The target is a bacterial UDP-N-acetylglucosamine 2-epimerase domain-containing protein, possibly a single domain of it: MSEVFFRELAIPKPDQHLEVGSGSHTEQTAKIMVAFEKVLQVNRPEWVVVVGDVNSTITCALTAKKMGVKVTHVEAGLRSFDMTMPEEINRKLTDAICDLLFVTEESGVRSLRAEGVREEKMILVGNVMIDKGWPAAS

The starting design is an 81-residue minibinder: DKKELKEYKKERKKLYKELKKILKDYKKKLKKSKDDEEDFKLFKEFLLKIVKAYRRFLKRMKHLKGKDYNVGFAIGLKKNQ

Modelled complex:
Amino acid sequence: MSEVFFRELAIPKPDQHLEVGSGSHTEQTAKIMVAFEKVLQVNRPEWVVVVGDVNSTITCALTAKKMGVKVTHVEAGLRSFDMTMPEEINRKLTDAICDLLFVTEESGVRSLRAEGVREEKMILVGNVMIDKGWPAAS
Amino acid sequence: DKKELKEYKKERKKLYKELKKILKDYKKKLKKSKDDEEDFKLFKEFLLKIVKAYRRFLKRMKHLKGKDYNVGFAIGLKKNQ
Repeated sequence: MSEVFFRELAIPKPDQHLEVGSGSHTEQTAKIMVAFEKVLQVNRPEWVVVVGDVNSTITCALTAKKMGVKVTHVEAGLRSFDMTMPEEINRKLTDAICDLLFVTEESGVRSLRAEGVREEKMILVGNVMIDKGWPAAS
Repeated sequence: DKKELKEYKKERKKLYKELKKILKDYKKKLKKSKDDEEDFKLFKEFLLKIVKAYRRFLKRMKHLKGKDYNVGFAIGLKKNQ
């Protein structure tokens, strides 16, 4: 498996002032693409890590990919199997175009495999996040 | 709704500060890394901490009823030469 290495980070702030839910979905997407492209042009990264399943997640992933920048999706493979949900559309599209998929549960691996994603794109970290270990209060 | 927006912006600012700390700590550990296997282990730990911080933010924002107060973000990573 090819490893991804990071020694120093240039951290763009792609979502620092973008509001999800203002304007039409199309208008929001266009604004995000233009803003994020400018961020990448200032200090081009080798990798972009995208997190979440909101409109900006797929939009930033798409912009980076079209500019030739490699993309990692964190919490990949989550599925509700209900395409009427906007987040389902976003995460399926994000997973389809990313170069590396960080999967936290085995069910995500199975879903991605069923969608034709190659095994070498997936990194499984196990179920550590679903373990009980945090106090219920505070 | 003005109260909700103020709360959202405050929590988003907390998340951003938390992510900056996670990234700073990752960079420090990466400088001490001896080989590619350790580099990859550190990268996976970094991603896991990001997921945990993001999930805490989502939990705190679940009570908001207005427009989608969820957030996505992107982090650019570059090798230092």

The site centers on hydrophobic target strands bordered by acidic loops. The binder's second helix lies across target V49, V74, F102 and I123, and binder R55 forms a salt bridge with target E75. A binder strand pairs with the backbone of target E46, W47, V49 and V51, while the first helix meets target F6, L9 and I11. All structures and effects on binding described here come from computation, not experiment. Residues below belong to the binder unless marked as the target's.

If we introduce Y16F, we see tighter predicted binding. Y16, in the first helix, has no stable partner, whereas F16 rests against target F6 and E8. Removing the hydroxyl may suit the ring to a nonpolar neighbor, but the binder also moves, bringing L19 and F73 onto target F6 and R55 into a salt bridge with target E105. Y16F is carried forward.

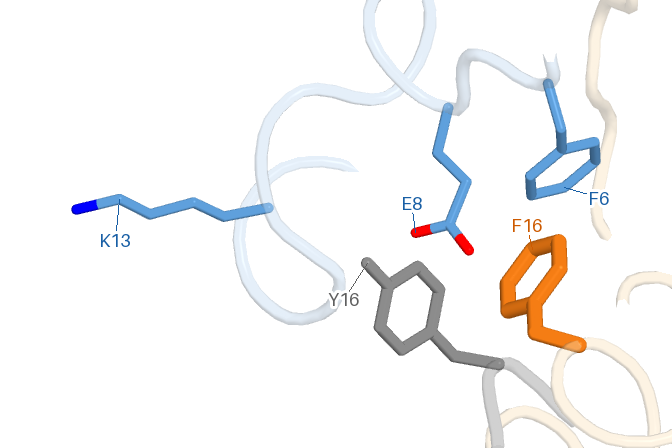
Y16F is shown with target F6, E8 and K13, with the old side chain gray, the new one orange and target residues blue. These views use one predicted model apiece and draw its polar contacts as dashes; only those that persist from model to model count as bonds in the text.

When L48F is applied, predicted binding stays about the same. The second-helix ring keeps leucine's contact with target V125 and adds target M129, while V51 leaves target V74, possibly an even trade. The running best stands.

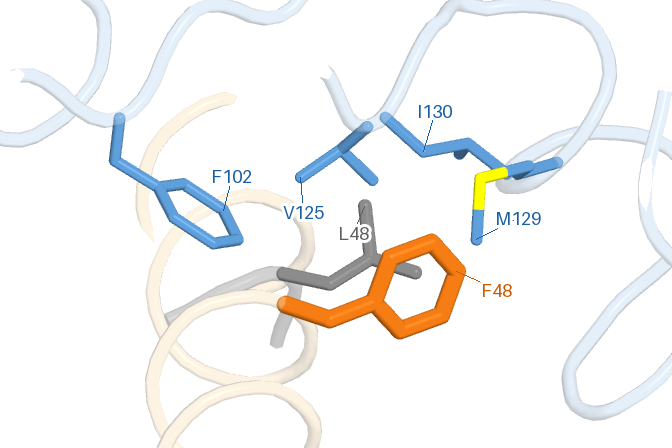
L48F is shown with target F102, V125, M129 and I130.

The computed outcome for G76P, against the running best, is a wash. In the strand, glycine's backbone hydrogen bond to target F5 gives way to proline packing against target F5, L40 and P45. The added packing may just offset the loss of that bond and of another between A74 and target R7. The candidate is set aside.

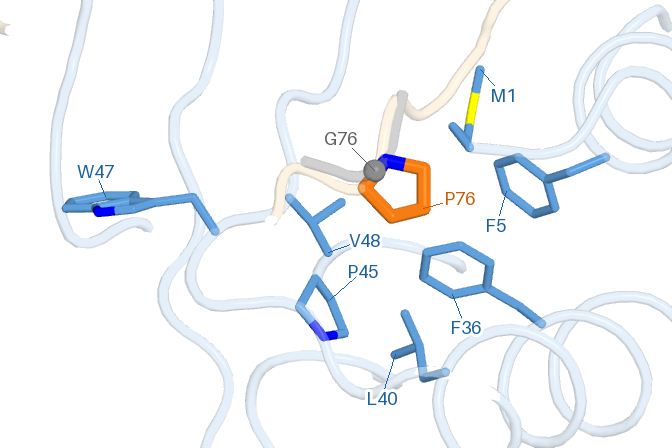
G76P is shown with target F5, F36, L40 and P45.

With E45V+L48V, the binder is predicted to rank below the running best. Position 45 makes no lasting contact either way, and V48 only grazes target V125, which leucine packs against. The helix also loses contacts from L47 to target V49 and from V51 to target F102 and T104. Valine's short reach or its poor fit to helices could be responsible. Neither substitution is kept.

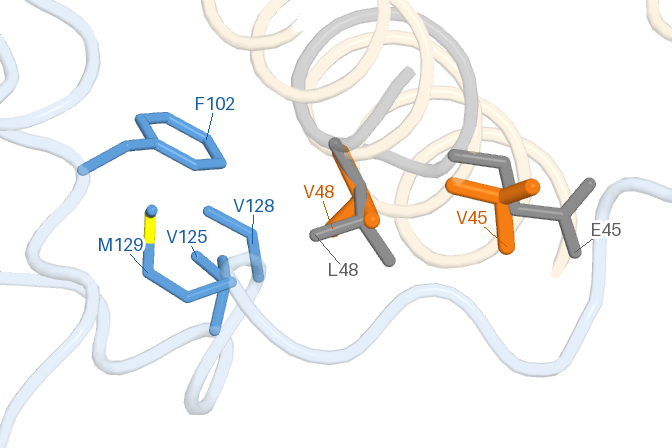
E45V+L48V is shown with target F102, V125, V128 and M129.

Applied to the running best, V51L+G76P favors binding in the model. L51 meets target V74, E75 and T104, as valine does, though not target F102. P76 exchanges glycine's hydrogen bond for contact with target L40 and P45, and the shifted helix sets F43 and L47 against target T72. Since G76P alone is neutral, the gain plausibly comes from the longer leucine or from the pairing. Both are carried forward.

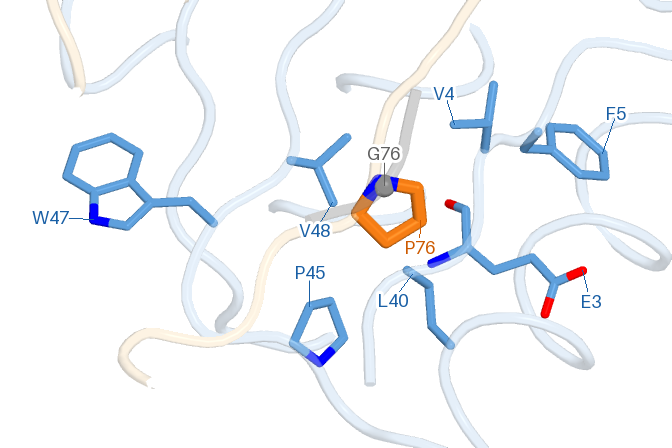
G76P is shown with target F5, L40, P45 and W47.

The predicted effect of F40W+L48F is engagement comparable to the running best. W40 adds target L100 to the existing contact with target I123. F48 reaches target V125 and W134, where leucine only brushes target F102. The contacts do not explain why this extra packing brings no benefit, and the pair is not adopted.

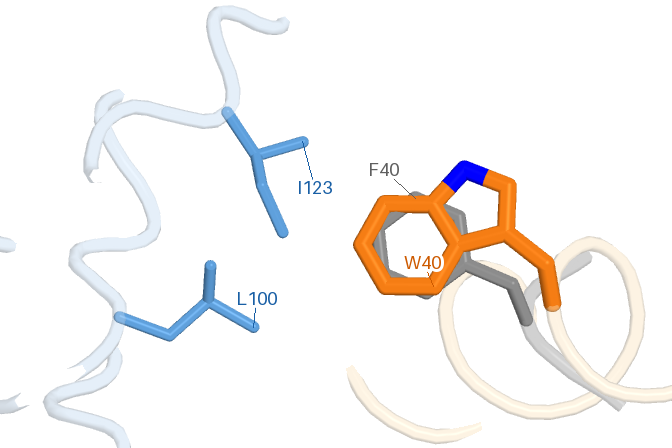
F40W is shown with target L100 and I123.

If we introduce L48F+L58K+N70R, modelled binding tightens. F48 sits more fully against target F102, and K58 turns an unengaged helix position into a salt bridge with target E75. In the loop, R70 retains asparagine's contact with target V54 and adds a salt bridge to target D53. Matching this acidic edge with positive charge is a plausible explanation, although no substitution can be credited separately. This candidate becomes the running best.

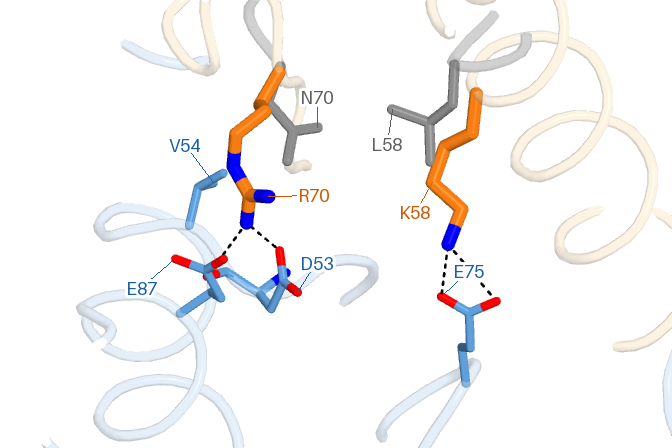
L58K+N70R is shown with target D53, V54, E75 and E87.

When K79L is applied, binding is expected to hold steady. K79, in the tail, skims target E46, while leucine lies against target W47 and W134. These aromatic neighbors suit a nonpolar side chain, so the contacts leave the lack of gain unexplained. K79 stays.

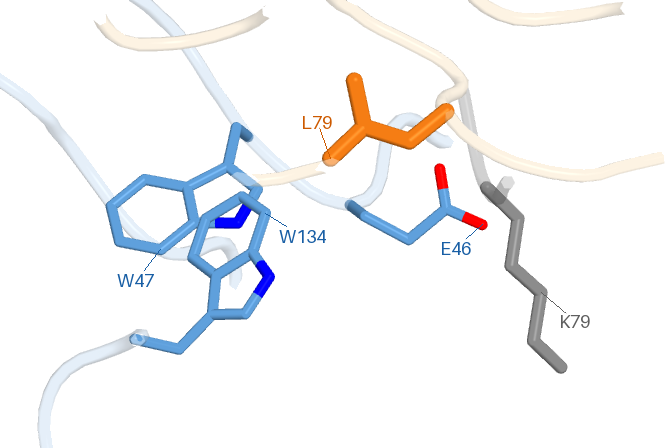
K79L is shown with target E46, W47 and W134, the old binder overlaid on the new pose.

The predicted outcome for L23I+I75W is a large loss against the running best. Position 23 gives up only a glancing contact with target V4. W75 preserves the strand's backbone bond to target V49 and adds packing against target V49 and V51, but the binder shifts, separating F40 from target I123 and R55 from target T104. The bulky indole may displace the second helix, though its effect is not isolated. Both substitutions are dropped.

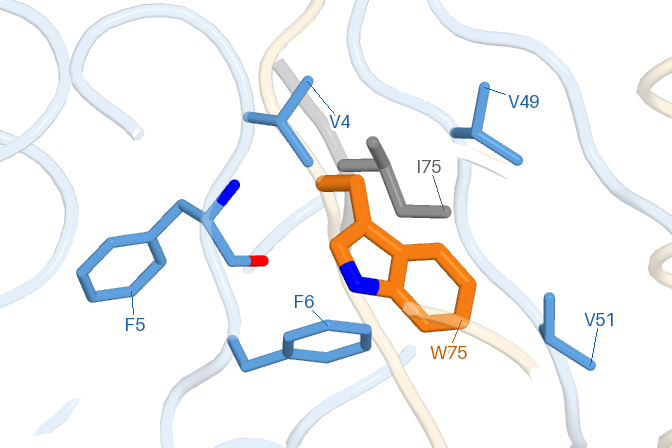
I75W is shown with target V4, F5, F6, V49 and V51.

With K44I, the binder is predicted to rank alongside the running best. Isoleucine keeps the contact with target I123 and adds target F102. Lysine's aliphatic stem may already supply the packing this helix position needs, and K44 remains.

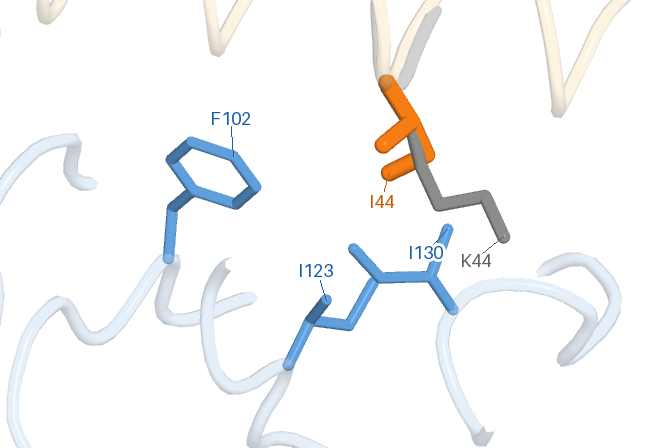
K44I is shown with target F102, I123 and I130.

Applied to the running best, K27R+N80H is computed to be binding-neutral. Neither lysine nor arginine at position 27 engages the target consistently, and H80 loses asparagine's faint contact with target E46. Both positions appear peripheral, and the pair is left out.

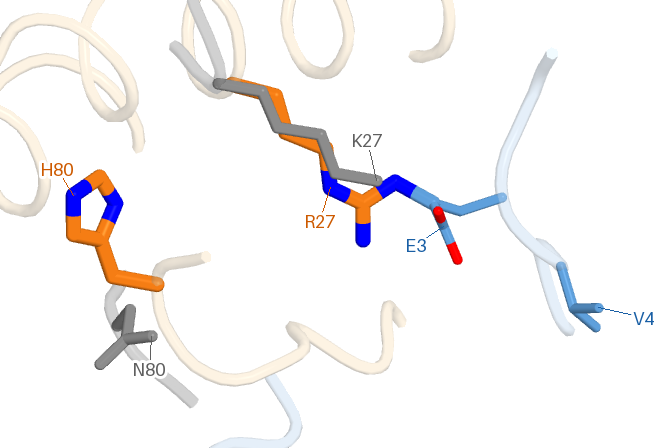
K27R+N80H is shown with target E3 and V4.

The modelled effect of F16D+F43M+K78W is reduced engagement. F16 has no stable partner in the running best, and D16 gains a salt bridge with target R7. W78 extends lysine's contact with target N43 to target M1, S2 and P45 and hydrogen-bonds to the backbone of target N43. However, F43 lies against target V49, T72 and L100, whereas M43 only grazes target W47 and T72. Losing that ring may outweigh the additions. The candidate is dropped.

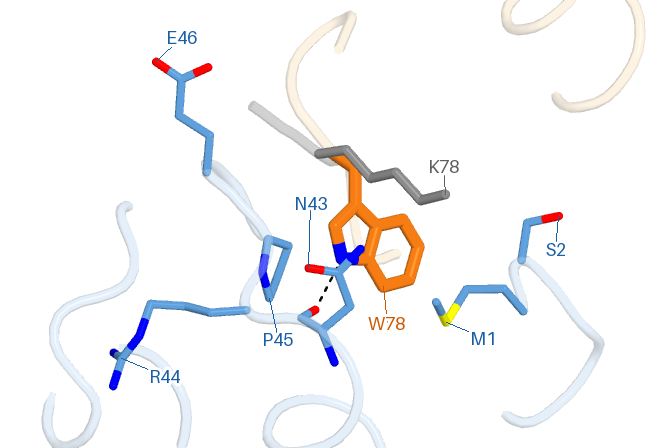
K78W is shown with target M1, S2, N43 and P45.

If we introduce K79Y, we see steady predicted binding. Tyrosine turns lysine's marginal contact with target E46 into packing and a backbone hydrogen bond. As with leucine here, closer contact at the tail seems to matter little, and the running best is unchanged.

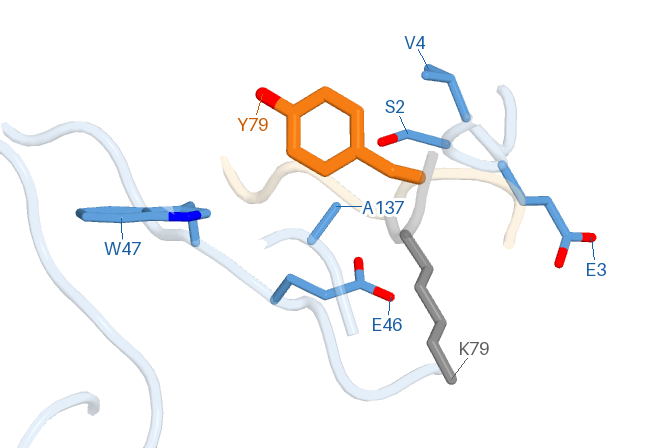
K79Y is shown with target E46, W47 and A137, the old binder overlaid on the new pose.

When D68R is applied, computed binding persists at about the same level. D68 rests against target P12, while arginine finds no lasting partner. Tolerance of a charge reversal suggests that this loop contact contributes little. D68 is retained.

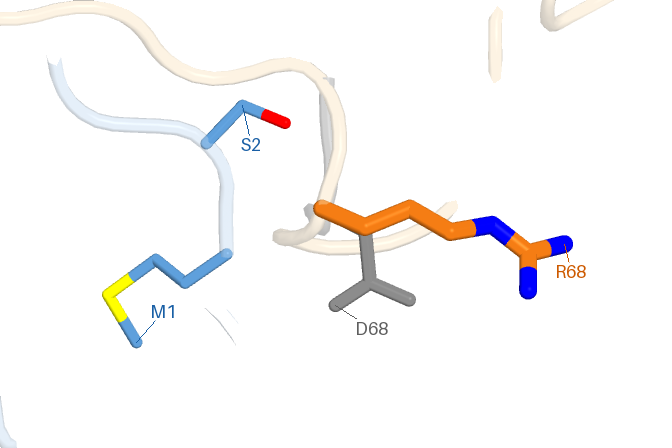
D68R is shown with target M1 and S2, the old binder overlaid on the new pose.

The expected outcome for D68E+N80H, compared with the running best, is a wash. Position 68 leaves target P12, and position 80 loses its light touch on target E46. As the binder moves, K20 and I75 meet target F6 while P76 leaves target F36, changes that may balance. Neither substitution is adopted.

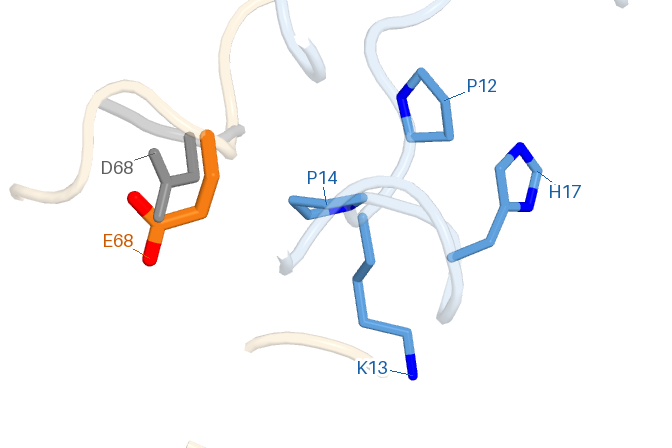
D68E is shown with target P12, K13, P14 and H17.

With F16W+F43V, predicted binding falls far below the running best. W16 gains contact with target F6 and R7, but V43 loses phenylalanine's hold on target V49, T72 and L100. K44 also leaves target I123, and P76 leaves target F36. Together with the methionine candidate, this suggests that F43 is an anchor, with the caveat that both candidates also replace F16. The pair is discarded.

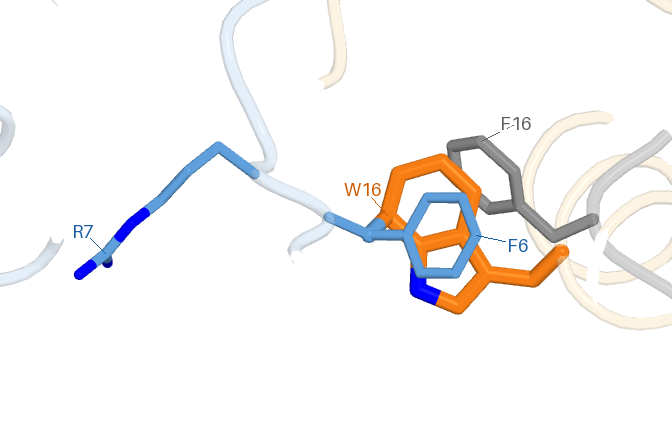
F16W is shown with target F6 and R7.

Applied to the running best, K44I+D68E is binding-neutral in the model. Position 44 moves from target I123 to target I130, position 68 trades target P12 for a brush with target P14, and R70 loses its packing against target V54. The result agrees with the earlier tolerance of each substitution, and neither is kept.

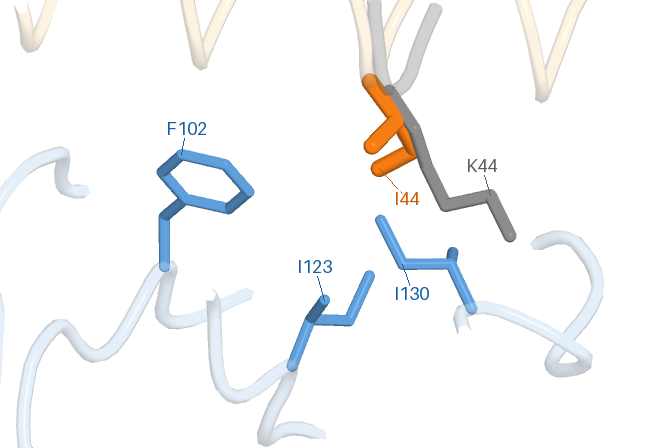
K44I is shown with target F102, I123 and I130.

The computed effect of K9L+F16M+D68E is engagement similar to the running best. Position 9 stays unengaged, M16 gains target V4 and F6, and E68 loses target P12. R12, L15 and V71 also gather around target F6, so more contact there seems insufficient to improve this design. The running best stands.

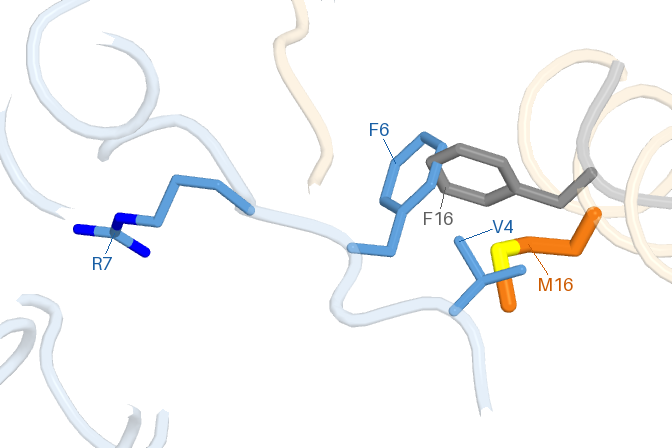
F16M is shown with target V4, F6 and R7.

The best design overall is Y16F+L48F+V51L+L58K+N70R+G76P, which has a confidently modelled interface and is predicted to bind far better than the start: DKKELKEYKKERKKLFKELKKILKDYKKKLKKSKDDEEDFKLFKEFLFKILKAYRRFKKRMKHLKGKDYRVGFAIPLKKNQ

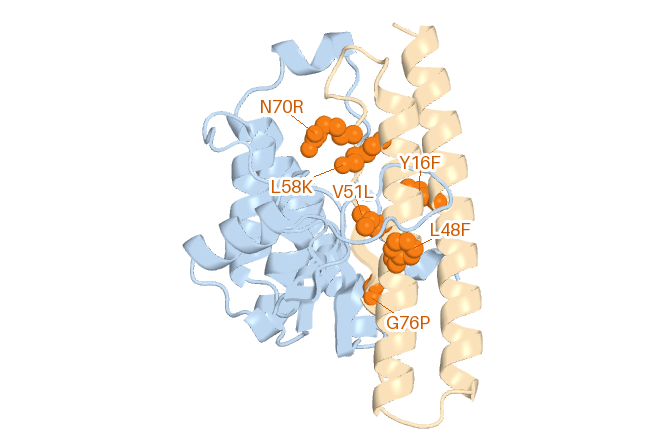
The final complex is shown with the target pale blue, the binder pale orange and side chains that differ from the start as orange spheres.

The predictions favor a hydrophobic second helix, with F40, F43, L47, F48 and L51 covering target V49, T72, V74, L100, F102 and I123, and Y54 against target V51 and G52. Phenylalanine at 43 and leucine at 51 look worth preserving, while F48 appears in a gain only alongside other substitutions. At the acidic edge, the preferred design has long, basic side chains, with R55 and K58 paired to target E75 and R70 to target D53.

The favored strand holds the target's backbone through F73, I75 and L77, with proline at 76 against target F36, L40 and P45. F16 helps early but has no stable final contact, so its role is uncertain. The substitutions tried at 44, 68, 79 and 80 make little predicted difference. The predictions argue against replacing the ring at 43, putting tryptophan at 75, or placing valines at 45 and 48, although each warning rests on combined substitutions. Extra contacts elsewhere do not appear to compensate for loosening the second helix.